# Replacements in a helical minibinder against a Pasteurella CDI immunity protein

## Starting design

The starting design was an 87-residue minibinder that laid two helices across the strands and loops of its target, a CDI immunity protein domain-containing protein from Pasteurella. All structures and changes in binding reported here were computed, not measured.

Target sequence: MKYLYELKNNFENKKAFDLYYALKEILKEKRMSFNEIIFEFSQGLSVISGAYTILLDEDWDTPSDYGTVEIYIGETSTILDIETYVLLVESVCENYLNYHPEDKERIDKYIDKINERYAEFFDK

Starting sequence: SKEKEEEIKKLEEDIARLEKWEKHYADKYLDLEVKIADAENEIENGNASDETIAKLRKLLARKDKVGDIYDNVQLIIFMLEEKLAKL

A model of the two together, with the target as the first chain:
């Protein structure tokens, strides 16, 4: 999981440590693979694993009205803006592909879906 | 105290957001049940293509996932309400 550990400071600098920690523990415990997590993210599906919950905007009619990602570790919540979430997910996917180039076609497709889903938050 | 009042406000805000999530996933679950019933009807009426059977399997798996998320959201709400009651 070097692709994730190398980005710890990036998550911390974006005030997204709870997202980093949730991803780390889910992957460390082998509850989900990296590909499975990014697939769920590409569908806007919330991820749950033990004490870790990442709430996404699945099937919201207007994603711009929901504007955030919520991370719960037990009773502790962190609210993250969509732009920061997408940029961090893209960064970890890019670093993942440095270590796992065999997954490039699949991961690139998931990133494309993520960018399409949240395009409104980056529109100028 | 002021710290206690701020903690109460945060818990109430978290519960309110989670109740919106709870409704969202409840509605999603019901929508999936309708789609599953439609696919089951096609099979029962003799329209059981490989594509219809594969679609039904995906819908059932998605419903199980959505149900798990819904249950987990309810659990978090329960835990936050228990914490709120102790304040």
């Amino acid at each position: 999981m070097k692709y994730l550990y190398e980005l710890k400071n990036n998550f911390e600098n974006k005030k997204a440590f709870d997202l980093y920690y949730a991803l780390k523990e889910i992957l460390k415990e082998k509850r989900m693979s990296f590909n499975e997590i990014i697939f769920e993210f590409s569908q806007g599906l919330s991820v749950i694993s033990g004490a870790y919950t990442i709430l996404l905007d699945e099937d919201w009619d207007t994603p711009s009205d929901y504007g955030t990602v919520e991370i719960y570790i037990g009773e502790t919540s962190t609210i993250l803006d969509i732009e920061t979430y997408v940029l961090l997910v893209e960064s970890v996917c890019e670093n993942y592909l440095n270590y796992h180039p065999e997954d490039k076609e699949r991961i690139d497709k998931y990133i494309d879906k993520i960018n399409e889903r949240y395009a409104e938050f980056f529109d100028k | 105290s002021k710290e206690k009042e701020e903690e109460i406000k945060k818990l109430e805000e978290d519960i309110a957001r989670l109740e919106k999530w709870e409704k969202h996933y409840a509605d999603k679950y019901l929508d999936l049940e309708v789609k599953i019933a439609d696919a089951e009807n096609e099979i029962e009426n003799g329209n059981a293509s490989d594509e219809t059977i594969a679609k039904l399997r995906k819908l059932l798996a998605r419903k199980d996932k959505v149900g798990d998320i819904y249950d987990n959201v309810q659990l978090i709400i329960f835990m936050l309400e228990e914490k709120l009651a102790k304040l």

On helix 1, W21 lay against target L55, L56, D57, W60 and Y66 and hydrogen-bonded to target E70. On helix 2, I69 and I76 rested on the target's strands. Salt bridges joined R17, K28, R62, K65 and K83 to acidic target residues.

Each trial modified the best design so far, the incumbent. Residues belong to the binder unless marked as the target's.

## Trial 1: Y25H+K28M+M79G

Y25 hydrogen-bonded to target S46, K28 paired with target E58 and D59, and M79 rested on target E75. The replacements left the predicted hold on the target about as it was, and the incumbent stayed. Those contacts faded or vanished, as did W21's packing on target W60, suggesting that none was essential.

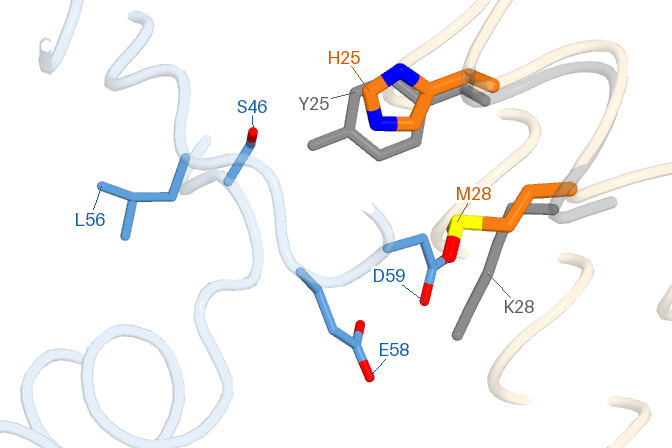
K28M and Y25H near target S46, E58 and D59, with old side chains gray, new ones orange and target residues blue. Throughout, dashed lines are the polar contacts of just the one model drawn; the text goes by what most predictions agree on, which may be fewer bonds.

## Trial 2: R17A+Y25V+I76Q+L80I

R17 formed a salt bridge with target E70, Y25 bonded to target S46, I76 lay on target T53 and Y72, and L80 met target E75. Predicted binding was impaired, and the variant was dropped. It had no reliable placement; losing the salt bridge and making position 76 polar may both have contributed.

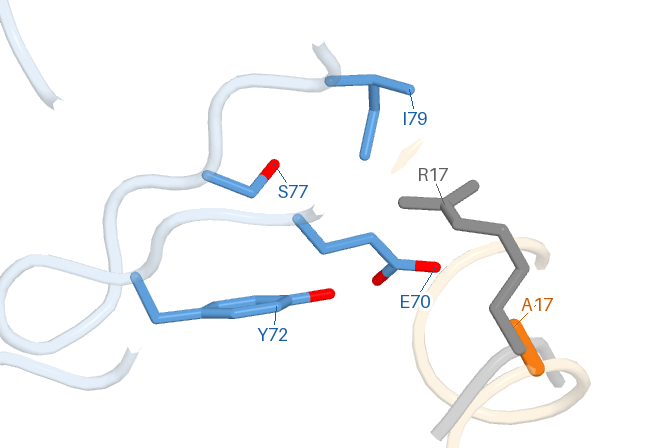
R17A, overlaid on the earlier pose, near target E70 and I79.

## Trial 3: K28R+K65L+L80M

K28 paired with target E58 and D59, K65 paired with target E40, and L80 touched target E75. The set weakened predicted binding and was discarded. The pose became uncertain. Since arginine preserved the charge at 28, neutralizing K65 was a plausible cause.

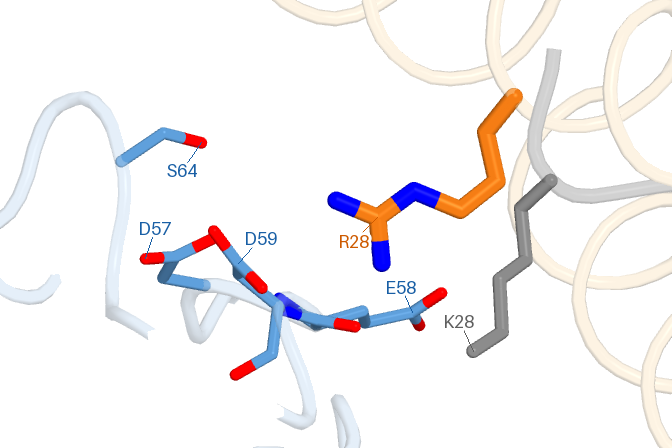
K28R near target D57, E58 and D59.

## Trial 4: W21V+V73Q+K83Q

W21 filled the site around target L55 and Y66, V73 grazed target L55, and K83 paired with target E75. The prediction was for worse binding, so the incumbent remained. No dependable pose emerged, perhaps because valine can supply neither tryptophan's broad surface nor its hydrogen bond.

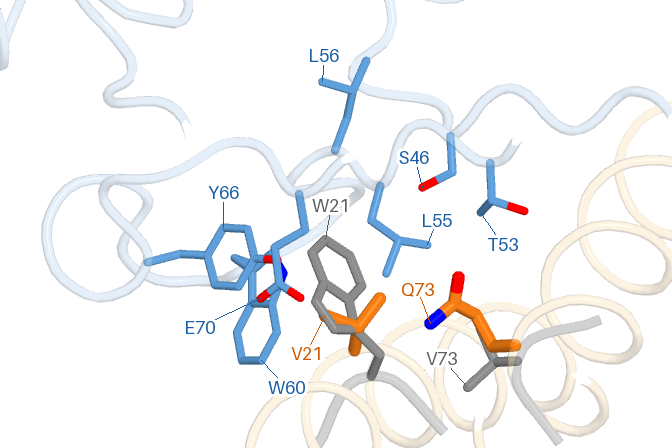
W21V and V73Q, overlaid on the earlier pose, near target L55, Y66 and E70.

## Trial 5: L80F+K86R

L80 touched only target E75, and K86 had no stable partner. With both replacements in place, predicted binding was stronger, and the variant became the incumbent. F80 spread across target Y72, E75, T76 and S77. R86 took over the salt bridge to target E75 from K83, which now packed against that residue and bonded to its backbone, while M79 drew away. Wider packing and the new pairing could each have helped.

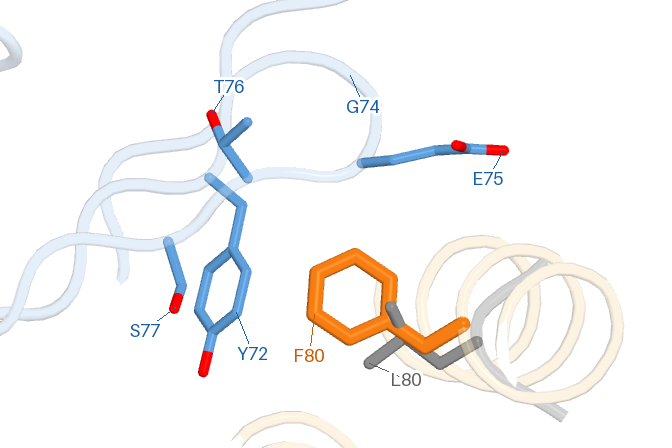
L80F near target Y72, E75, T76 and S77.

## Trial 6: K23V+I76L+M79T+E81Q

I76 lay on target T53 and Y72, M79 skimmed target G74 and E75, and K23 and E81 made no lasting contact. The consequence was a predicted gain, and all four replacements were carried forward. Contacts at these positions were unchanged and did not explain it.

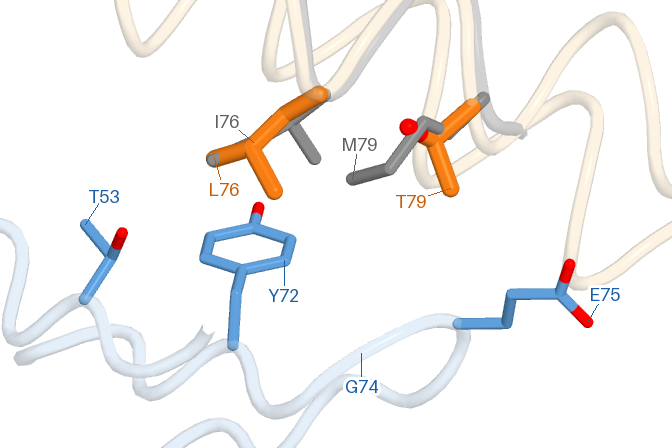
I76L and M79T near target T53, Y72, G74 and E75.

## Trial 7: K10R+L18F+R62M

K10 hydrogen-bonded to target S77, L18 packed against target Y72, and R62 by then had no steady partner. The replacements left the predicted hold far looser and were rejected. The binder could not be placed confidently; phenylalanine may have fitted poorly in the space leucine occupied.

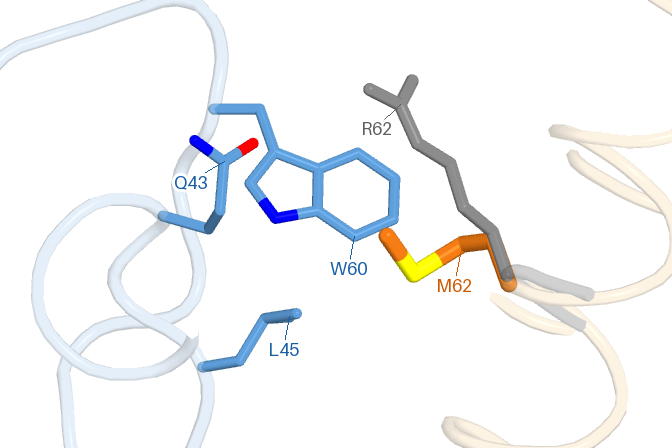
R62M, overlaid on the earlier pose, near target Q43, L45 and W60.

## Trial 8: K65D+V66A+I69W+L76P

K65 engaged target E40 and the backbone of target S46, I69 lay on target S46 and I48, and L76 on target T53 and Y72. V66 had no regular contact. Severe impairment was predicted, and the incumbent stood. No reliable pose was found. Aspartate beside an acidic partner, a bulky tryptophan and a helix-breaking proline were all possible causes.

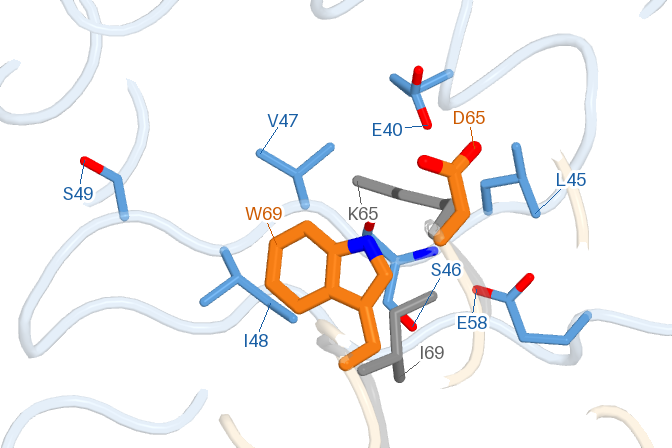
I69W and K65D, overlaid on the earlier pose, near target E40, S46 and I48.

## Trial 9: L18I+R62E+K65N+R86L

L18 touched target Y72, R62 lacked a steady partner, and K65 and R86 paired with target E40 and E75, respectively. The set greatly weakened predicted binding and was dropped. Placement was uncertain, possibly because so much positive charge had been removed opposite an acidic surface.

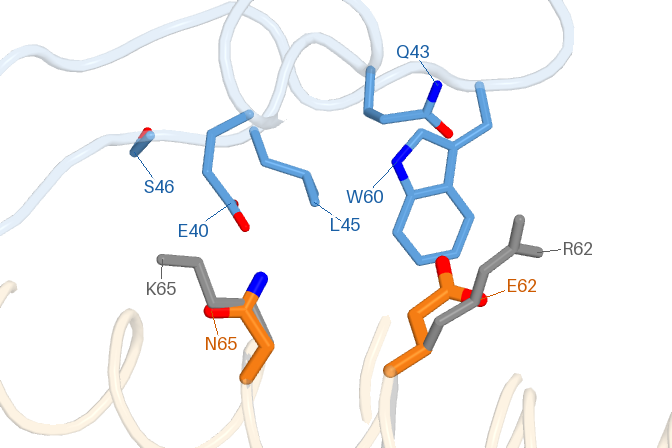
K65N and R62E, overlaid on the earlier pose, near target E40, L45 and S46.

## Trial 10: L18R+V73L+T79S+F80R

L18 and F80 both packed against target Y72, while V73 brushed target L55 and T79 brushed target G74 and E75. The prediction was much worse, and nothing was retained. The model gave no trustworthy pose; charged side chains probably suited the tyrosine ring's surroundings less well than nonpolar ones.

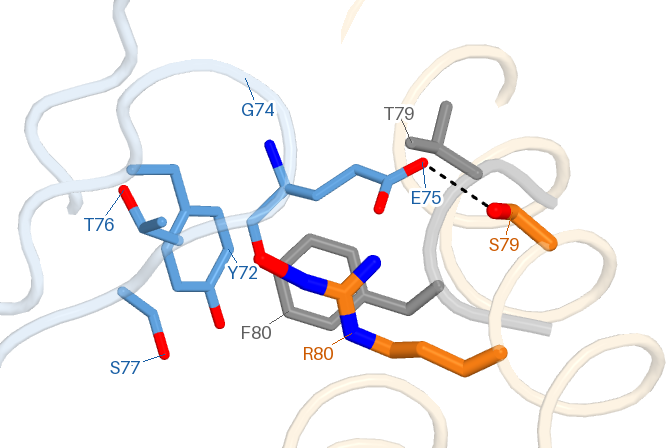
F80R and T79S near target Y72, G74 and E75.

## Trial 11: E13S+L59V+V66A

None of the three original residues contacted the target consistently. With the replacements in place, predicted binding was stronger, giving a new incumbent. The smaller side chains made no steady contacts either, so any explanation, such as altered helix packing or less negative charge, remained conjecture.

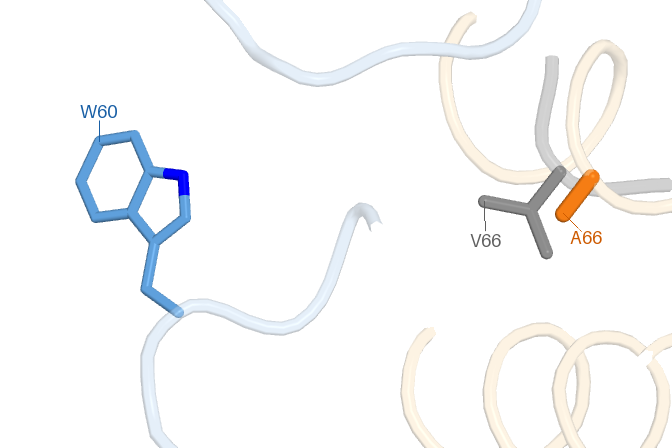
V66A with target W60.

## Trial 12: H24K+Y25F+K28L

H24 grazed target E58 and D59, Y25 bonded to target S46, and K28 rested on target E58. The consequence was a predicted loss, and the incumbent was kept. K24 gained a salt bridge to target D57, but F25, lacking the hydroxyl, gave up its hydrogen bond and lay on target E58. L28 only skimmed that residue, and K65 stopped packing on target L45. The new bridge apparently did not offset these shifts.

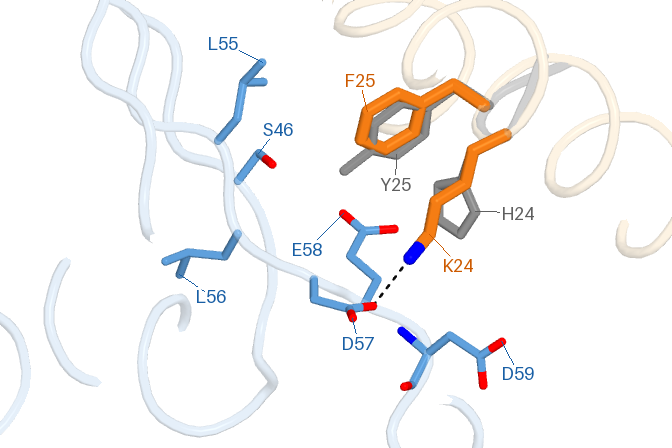
H24K and Y25F near target S46, D57 and E58.

## Trial 13: D14Y+F80Y+R86K

D14 hydrogen-bonded to target S77, F80 covered the patch around target Y72 and T76, and R86 paired with target E75. The replacements left the predicted hold much looser and were discarded. The pose was unreliable. Two changes were conservative, making the bulky tyrosine at 14 a suspect, though it was not tested alone.

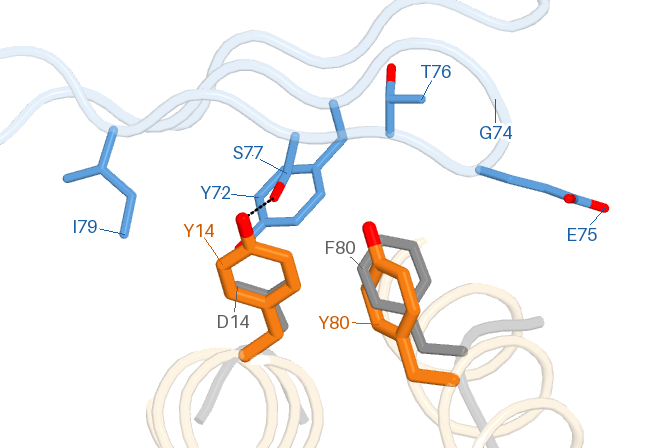
F80Y and D14Y near target Y72, E75 and S77.

## Trial 14: R17F+Y25G+I69R

R17 paired with target E70 and touched target I79, Y25 bonded to target S46, and I69 lay on target I48. Predicted binding was badly impaired, and the incumbent stayed. No dependable placement resulted. Likely contributors were the lost salt bridge, a flexible glycine within a helix, and a charge facing an isoleucine.

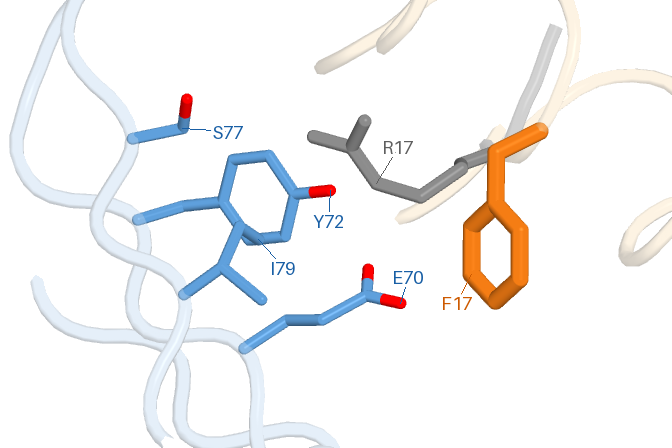
R17F, overlaid on the earlier pose, near target E70 and I79.

## Trial 15: K28L+K58M+I69T

K28 rested on target E58, K58 had no stable partner, and I69 lay on target I48. The set greatly improved predicted binding and became the incumbent. L28 still touched target E58, M58 reached target W60, and T69 kept target I48 while hydrogen-bonding to target E58. H24 gained contacts with target Y66 and the backbone of target D57, and Y25 with target L55, although K65 lost its bridge to target E40. Because K28L also appeared in trial 12, the other two replacements were likelier sources of the gain.

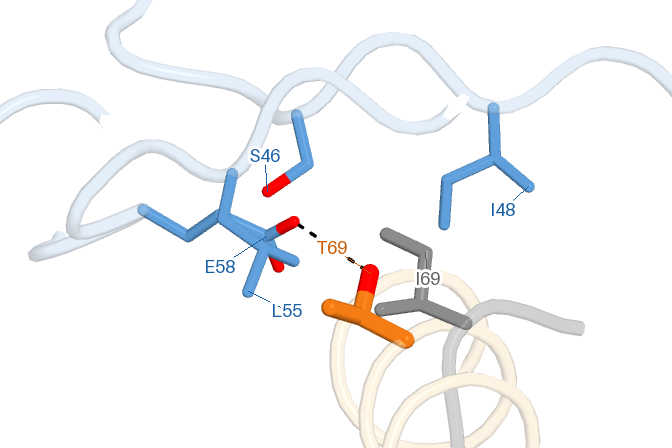
I69T near target S46, I48 and E58.

## Trial 16: K10R+L18I+K35E+K65M

K10 bonded to target S77, L18 touched target Y72, and K35 lay on target W60. K65 packed against target L45, S46 and E58 and bonded to the backbone of target S46. The prediction was far worse, and the variant was rejected. Its pose was uncertain. Methionine could not donate lysine's hydrogen bond, and glutamate at 35 may have been repelled by the acidic loop.

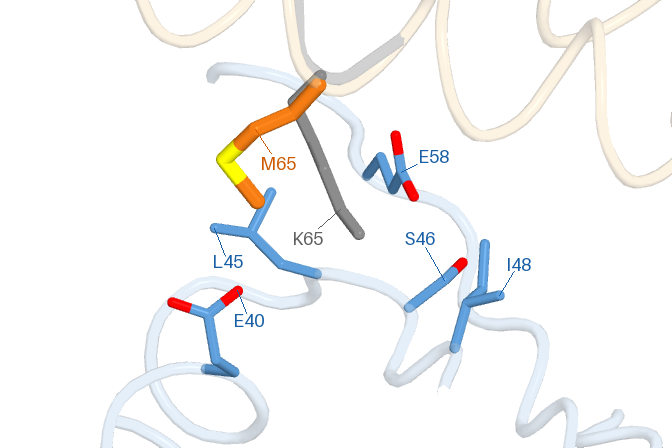
K65M, overlaid on the earlier pose, near target L45, S46 and E58.

## Final design

The best design came from trial 15 and combined the replacements of trials 5, 6, 11 and 15. It had a confidently modelled interface and was predicted to bind far better than the start.

Final sequence: SKEKEEEIKKLESDIARLEKWEVHYADLYLDLEVKIADAENEIENGNASDETIAKLRMVLARKDKAGDTYDNVQLLIFTFQEKLARL

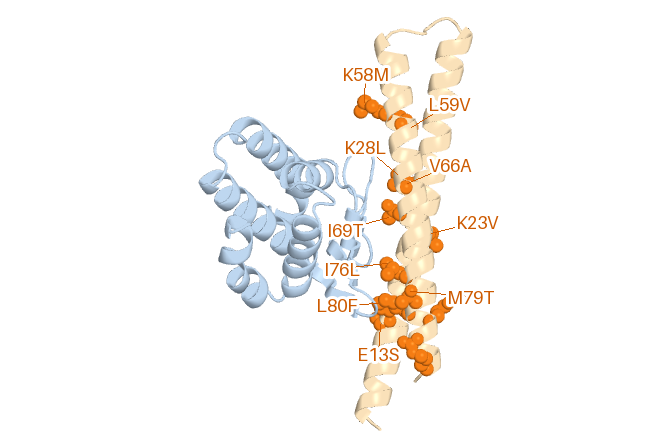
The final complex, with the target pale blue, the binder pale orange and side chains differing from the start as orange spheres.

## What the predictions favored

Because replacements came in groups, these preferences were inferred. The predictions favored tryptophan at 21 against target L55 and Y66, and nonpolar cover for target Y72 from L18, L76 and F80. Methionine at 58 suited target W60, and a small hydroxyl-bearing residue at 69 served both target I48 and E58. Around this packing, R17 and R86 supplied positive charge for target E70 and E75, K65 and Y25 bonded to target S46, and K10 and D14 bonded to target S77.

Positions 28 and 79 tolerated uncharged alternatives. Every variant that altered L18 or K65 was predicted to bind worse, as were those removing R17 or W21. The predictions also disfavored sets with bulky residues at 69, polar residues or proline at 76, or added negative charge facing this acidic surface.